# Shaping a nanobody against Streptomyces Cas2

The target is the CRISPR-associated endoribonuclease Cas2 from Streptomyces.

Target sequence: MMDLLLTYDVDTTSPEGAKRLRRVAKLCEGYGLRVQKSVFEIVADDAELLRLLARIDSTIDTERDSIRIYRLPHNGLADVQTLGIARVQSHRDDLVL

Starting nanobody, numbered sequentially rather than by an antibody scheme: QVQLQESGGGLVQSGGSLRLSCAASRNISKFFLMGWYRQAPGNQRELVASIFNDGGTNYVDSVKGRFTISRDIAENTVYLQMNSLNPEDTAVYYCKGSRLLGGRLVSYWGKGTQVTVSS

All structures and outcomes here come from computed predictions of the interface, not from measurements of binding.

## CDR3 and CDR1 along the target helix

The first mutant, S107L in CDR3, underperforms the starting design in silico by a wide margin. Binder Ser107 hydrogen-bonds to target Asp57 and rests against Thr62, whereas the mutant cannot be placed reliably on Cas2. Leucine has no hydroxyl, so it plausibly deprives the aspartate of a polar partner. The starting sequence remains the working design.

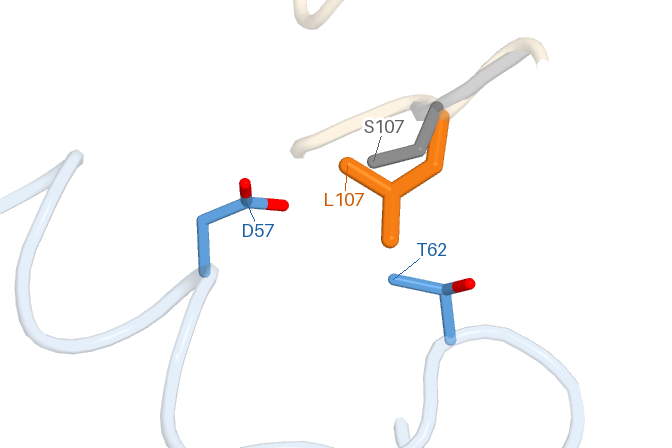
S107L overlaid on the earlier pose near target Asp57 and Thr62, with the old side chain gray, the new one orange and target residues blue. Each close-up shows one of several predicted models, with close polar atoms joined by dashes; a bond that most other predictions lack is treated as absent in the text.

L105F, also in CDR3, underperforms heavily. Binder Leu105 lies against target Asp57 while its backbone hydrogen-bonds to that of Ile67, in a target strand. With phenylalanine, no dependable complex emerges, perhaps because the larger, rigid ring cannot fit while the two backbones stay paired.

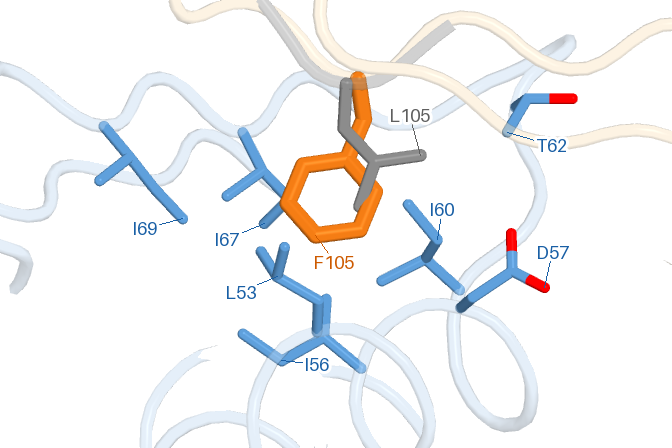
L105F among target residues including Ile56, Asp57, Ile60 and Ile67.

Combining F32Y in CDR1 with K96R and R104K in CDR3 gives a mutant that greatly underperforms. In the working design, Phe32 contacts target Leu50 and Leu53, Lys96 forms a salt bridge with target Asp57, and Arg104 sits near the like charge of target Arg68. Each substitution looks conservative, yet together they leave the binding mode uncertain, and none can be singled out.

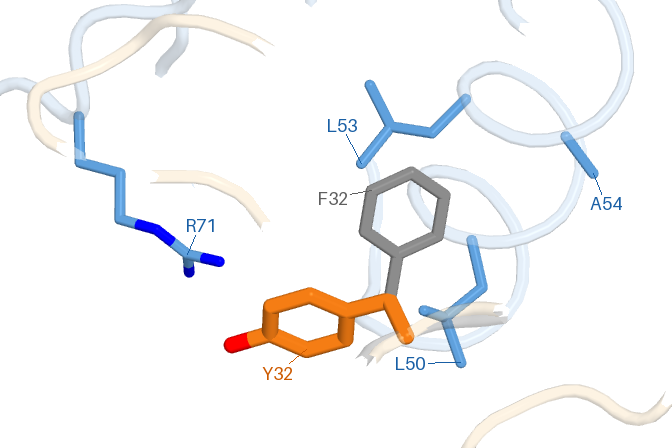
F32Y on the earlier pose, with target Leu50, Leu53, Ala54 and Arg71.

On its own, F32I also underperforms by a large margin. It replaces the ring that covers Leu50 and Leu53 on the target helix, and the mutant finds no convincing placement. Isoleucine is still hydrophobic, which suggests that this patch needs the reach or flat shape of phenylalanine as well.

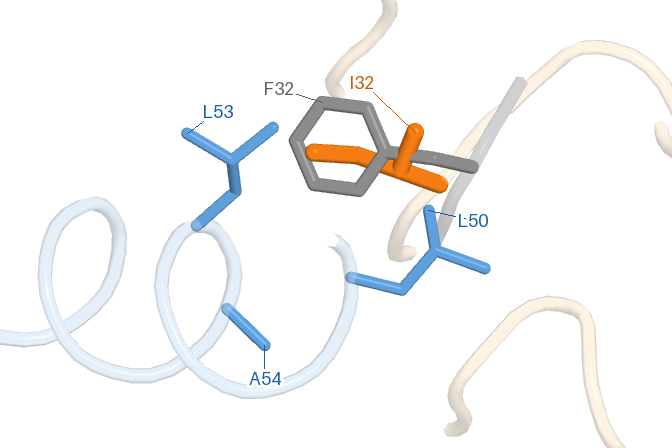
F32I beside target Leu50, Leu53 and Ala54.

Next come L33I in CDR1 and N58E in CDR2, and the pair outperforms the working design in silico. Binder Ile33 touches target Ala54, just as leucine does. Binder Asn58 has no consistent partner, but Glu58 forms a salt bridge with target Arg51. The new charge pair is a tempting explanation, although neither substitution is tested alone. Both enter the working design.

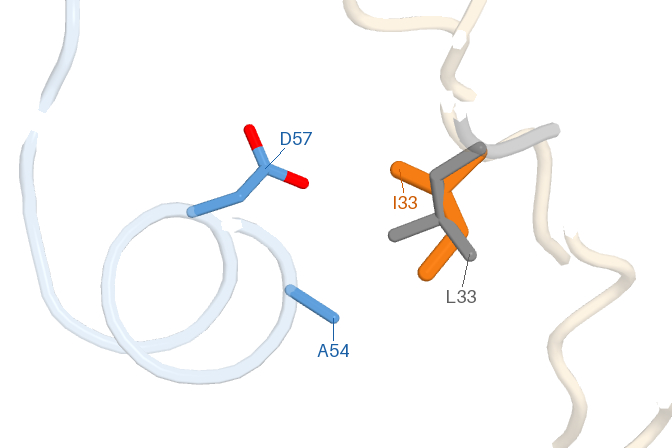
L33I beside target Ala54 and Asp57.

## CDR3 between helix and strand

With L100V and S107T together, the design underperforms sharply and loses its well-defined pose. Beforehand, binder Leu100 leans on target Leu53, and Ser107 engages target Asp57 and Thr62. Valine shortens the hydrophobic reach, while threonine keeps a hydroxyl but adds a methyl group beside it. Either change could spoil the fit.

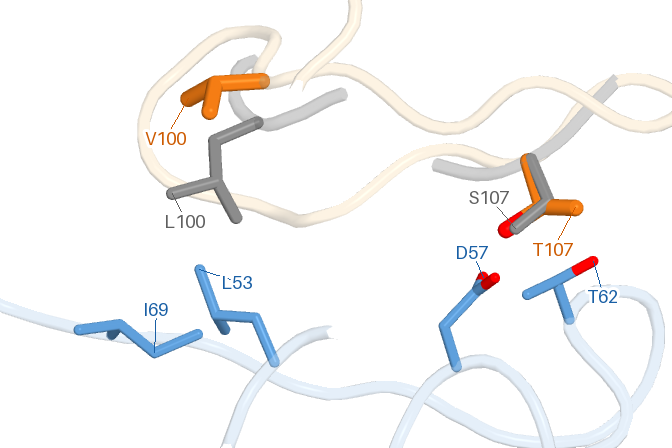
S107T and L100V on the earlier pose, with target Leu53, Asp57, Thr62 and Ile69.

The single substitution G103N strongly underperforms the working design. Binder Gly103 makes a backbone hydrogen bond to the backbone of target Ile69, and the mutant's position is too uncertain to assign contacts. Asparagine can in principle make the same bond, so that contact alone does not explain the result.

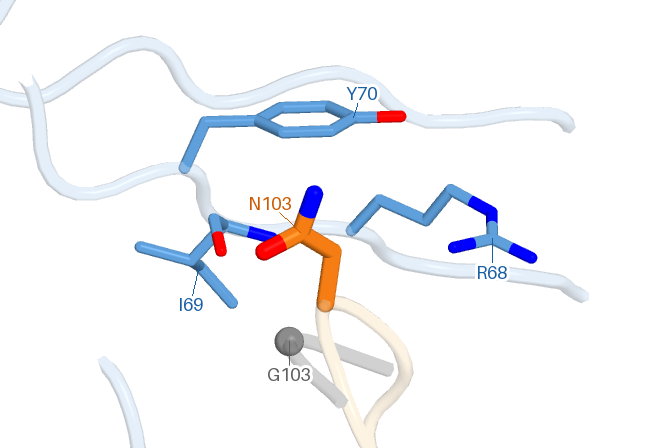
G103N on the earlier pose, beside target Arg68, Ile69 and Tyr70.

The double mutant G102A with G103A likewise underperforms by far. Binder Gly102 only grazes target Arg68, next to the backbone link between Gly103 and target Ile69. The alanine version yields no trustworthy complex. Removing two glycines may restrict the shapes open to this loop, but their contributions cannot be separated.

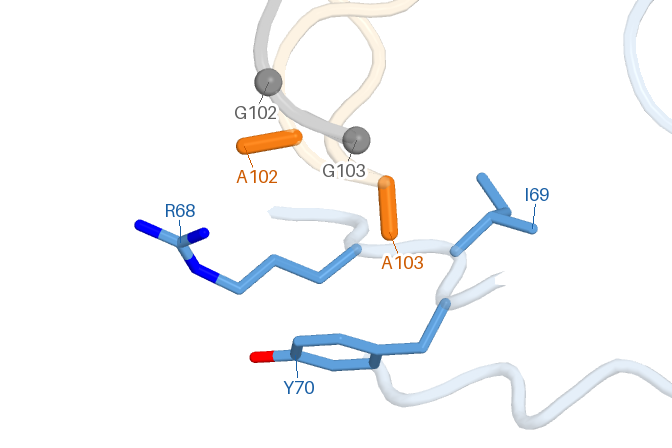
G102A and G103A on the earlier pose, near target Arg68, Ile69 and Tyr70.

## CDR2 and the Asp57 region

E58Y underperforms markedly in silico. Tyrosine cannot reproduce the salt bridge from binder Glu58 to target Arg51, and the pose becomes unreliable. The lost charge may be only part of the cause: the starting design manages with neutral Asn58, so the bulk of the ring could matter too.

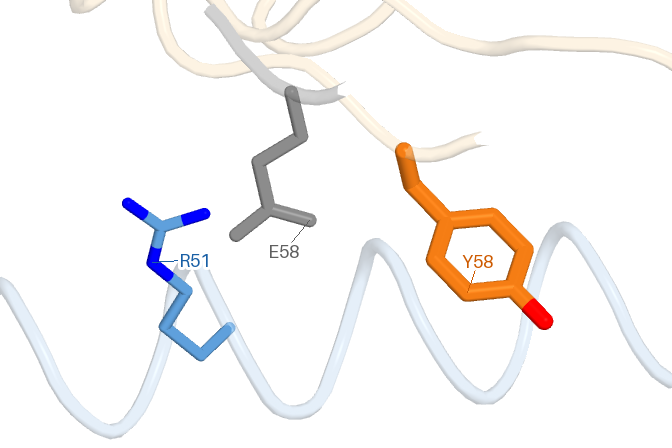
E58Y next to target Arg51.

A mutant carrying F52W, K96Y and R104W underperforms severely. In the working design, Phe52 of CDR2 covers target Leu50, Arg51 and Ala54. Binder Lys96 bonds to both the carboxylate and the backbone of target Asp57, and Arg104 lies near target Arg68. The mutant has no settled orientation. Losing the lysine's salt bridge and adding bulky rings are both plausible causes.

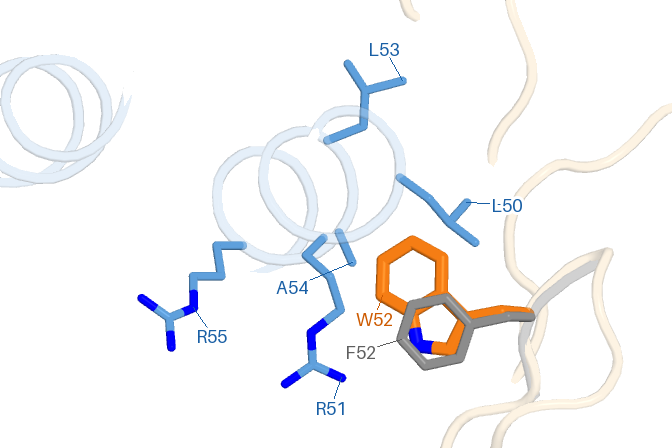
F52W on the earlier pose, with target residues including Leu50, Arg51 and Ala54.

S107Q performs about level with the working design. Where serine hydrogen-bonds to target Asp57 and touches Thr62, the longer glutamine lies against both, hydrogen-bonds to both and also reaches the Asp57 backbone. Binder Leu105 gains a contact with target Ile60. The cost of ordering and desolvating a flexible side chain may offset these additions. Ser107 stays in the working design.

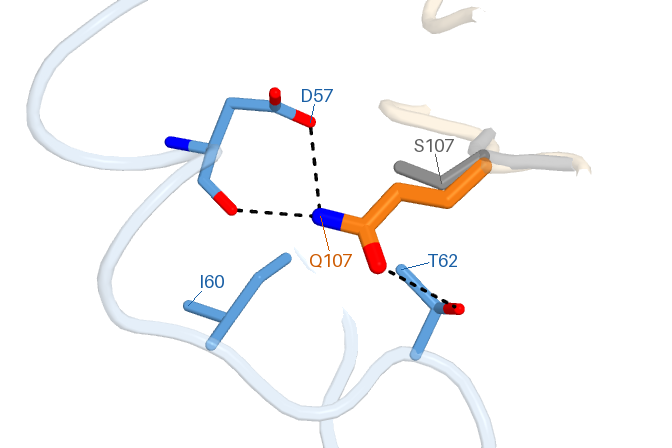
S107Q with target Asp57, Ile60 and Thr62.

F52L outperforms the working design in silico by a large margin and is carried forward. Phenylalanine spans target Leu50, Arg51 and Ala54, but leucine keeps only Leu50. Elsewhere, binder Ile33 now meets target Asp57, Arg104 settles against target Arg68, and Leu105 loses its contact with Asp57. A smaller side chain may let the rest of the binder sit more comfortably, even though it touches less of the target itself.

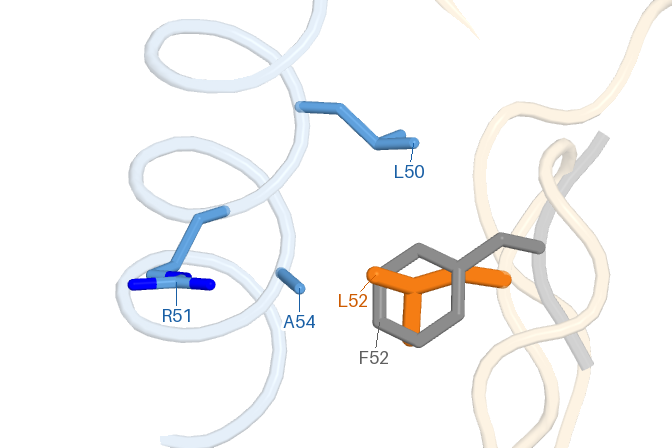
F52L facing target Leu50, Arg51 and Ala54.

## The target strand and the Thr62 loop

Tried again with Leu52 now in the binder, G103N still underperforms greatly. The working design retains the backbone bond from Gly103 to target Ile69, while the mutant again lacks a credible pose. The change in CDR2 is evidently not enough to accommodate asparagine here.

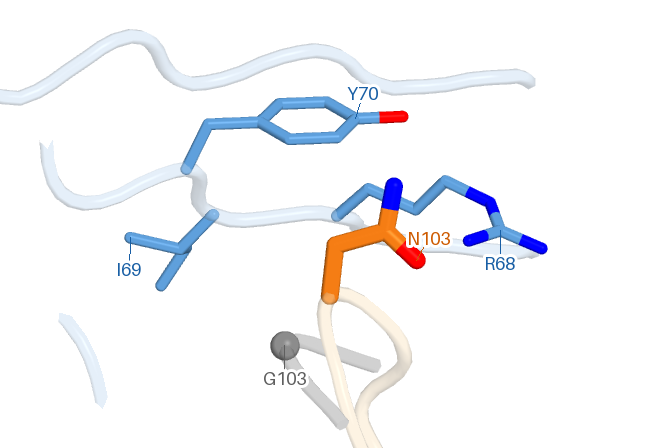
G103N overlaid on the preceding design's pose, with target Arg68, Ile69 and Tyr70.

When G103N comes with N53S in CDR2 and S107Q, the mutant outperforms the working design, and all three substitutions are kept. Binder Asn103 preserves the backbone bond to target Ile69, hydrogen-bonds to Arg68 and lies against Arg68 and Tyr70. Binder Ser107, which by now only touches target Thr62, gives way to a glutamine that hydrogen-bonds to Asp57 and Thr62 and to the backbones of Asp57, Ile60 and Thr62. Binder residue 53 just brushes target Leu50 before and after, and Ile33 eases away from target Asp57.

G103N alone underperforms twice, and S107Q alone is neutral in an earlier background, so the effect of a substitution seems to depend on its company. Gln107 may steady CDR3 in a shape that accepts Asn103, though a role for Ser53 cannot be excluded.

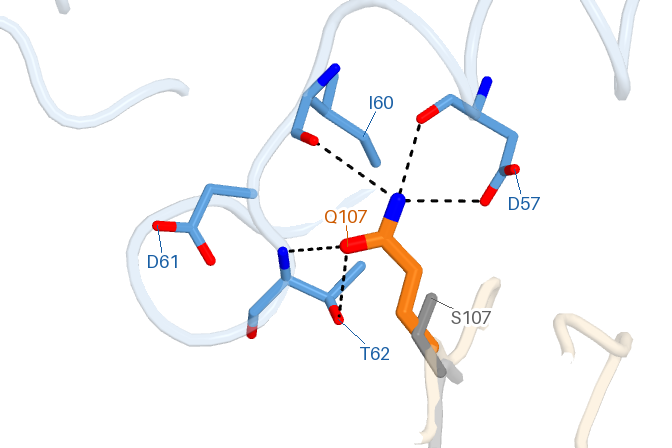
S107Q with target Asp57, Ile60, Asp61 and Thr62.

## The hydrophobic face of the helix

Pairing I33F with L100R makes the design underperform substantially. Binder Ile33 makes only glancing contact with target Ala54 and Asp57, while Leu100 sits against target Leu53. No reliable arrangement is predicted for the mutant. Arginine would bring a charge to a nonpolar contact and phenylalanine might crowd the helix, so either could be responsible.

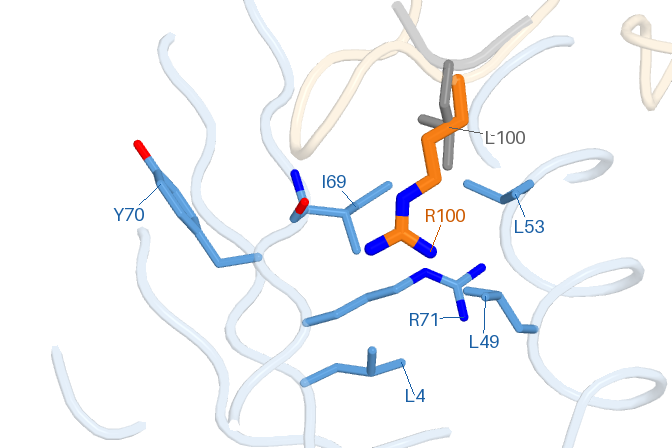
L100R on the earlier pose, among target residues including Leu53, Ile69 and Arg71.

S53F underperforms by a wide margin in silico. Serine scarcely reaches target Leu50, whereas phenylalanine presses on Leu50 and Arg51, and the binder shifts. Its Phe32 and Leu52 gain contact with target Ala54, and its Asp54 forms a salt bridge with target Arg51. However, binder Leu52 and Asp54 both leave target Leu50, and Asn103 loses its backbone bond to target Ile69. The new contacts appear to come at the expense of more valuable ones.

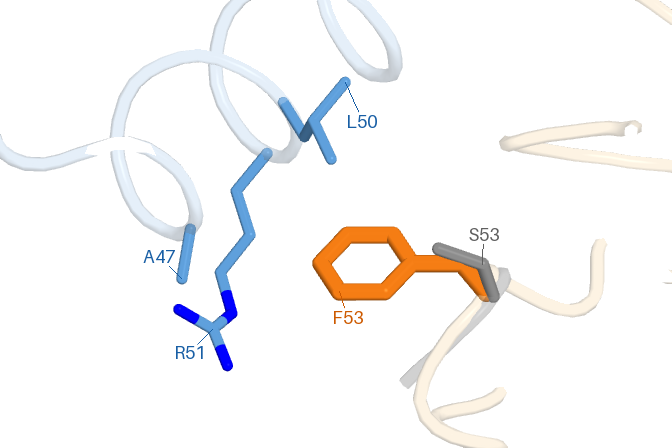
S53F with the old binder overlaid on the new pose, near target Ala47, Leu50 and Arg51.

L105K with Q107Y underperforms heavily, leaving no clear binding mode. In the working design, Leu105 nestles among target Ile56, Ile60 and Ile67 and pairs with the Ile67 backbone, while Gln107 bonds to target Asp57, Ile60 and Thr62. Lysine would put a charge among isoleucines, and tyrosine is unlikely to reproduce the amide's bonding pattern. This mutant does not show which matters more.

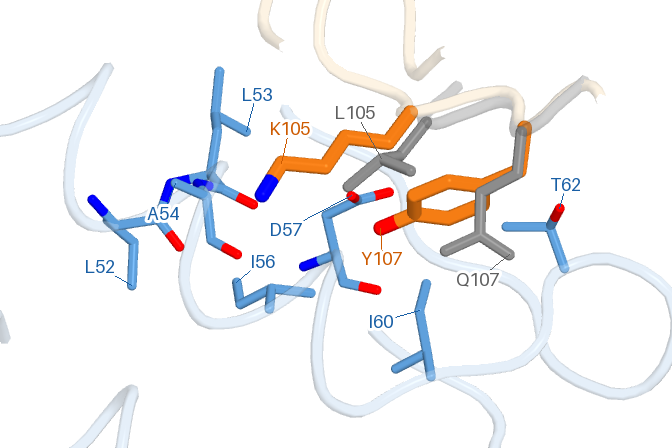
Q107Y and L105K on the earlier pose, near target Ile56, Asp57, Ile60 and Thr62.

## The interface as a whole

The best design overall carries L33I, F52L, N53S, N58E, G103N and S107Q. It far outperforms the starting nanobody in silico, and its interface is predicted with confidence.

Final sequence: QVQLQESGGGLVQSGGSLRLSCAASRNISKFFIMGWYRQAPGNQRELVASILSDGGTEYVDSVKGRFTISRDIAENTVYLQMNSLNPEDTAVYYCKGSRLLGNRLVQYWGKGTQVTVSS

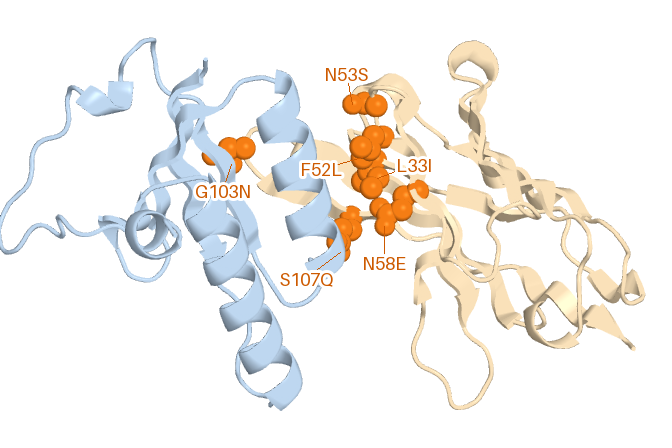
The final complex, with the target pale blue, the binder pale orange and side chains that differ from the start as orange spheres.

The predictions favor a binder that covers target Leu50 and Leu53 with hydrophobic side chains of particular sizes: phenylalanine at binder position 32 and leucines at 52 and 100, with binder Asp54 also resting on Leu50. Target Asp57 calls for polar partners, supplied by the positive charge of binder Lys96, the hydroxyl of Ser98 and the amide of Gln107, which also engages the target loop at Ile60 and Thr62. Glutamate is favored over tyrosine at binder position 58, although its salt bridge is not among the final contacts.

Along the target strand, the models favor backbone pairing of binder positions 103 and 105 with target Ile69 and Ile67. Leucine at 105 suits the surrounding isoleucines. Position 103 works as glycine, or as asparagine when Ser53 and Gln107 accompany it.

The substitutions to avoid, by these predictions, are aromatic rings at binder positions 52, 53, 58 and 105, isoleucine at 32 and leucine at 107. Positive charges at 100 and 105 also look unfavorable, though that evidence comes only from combined substitutions. Added contacts seem worthwhile only when the helix packing and the strand pairing both survive.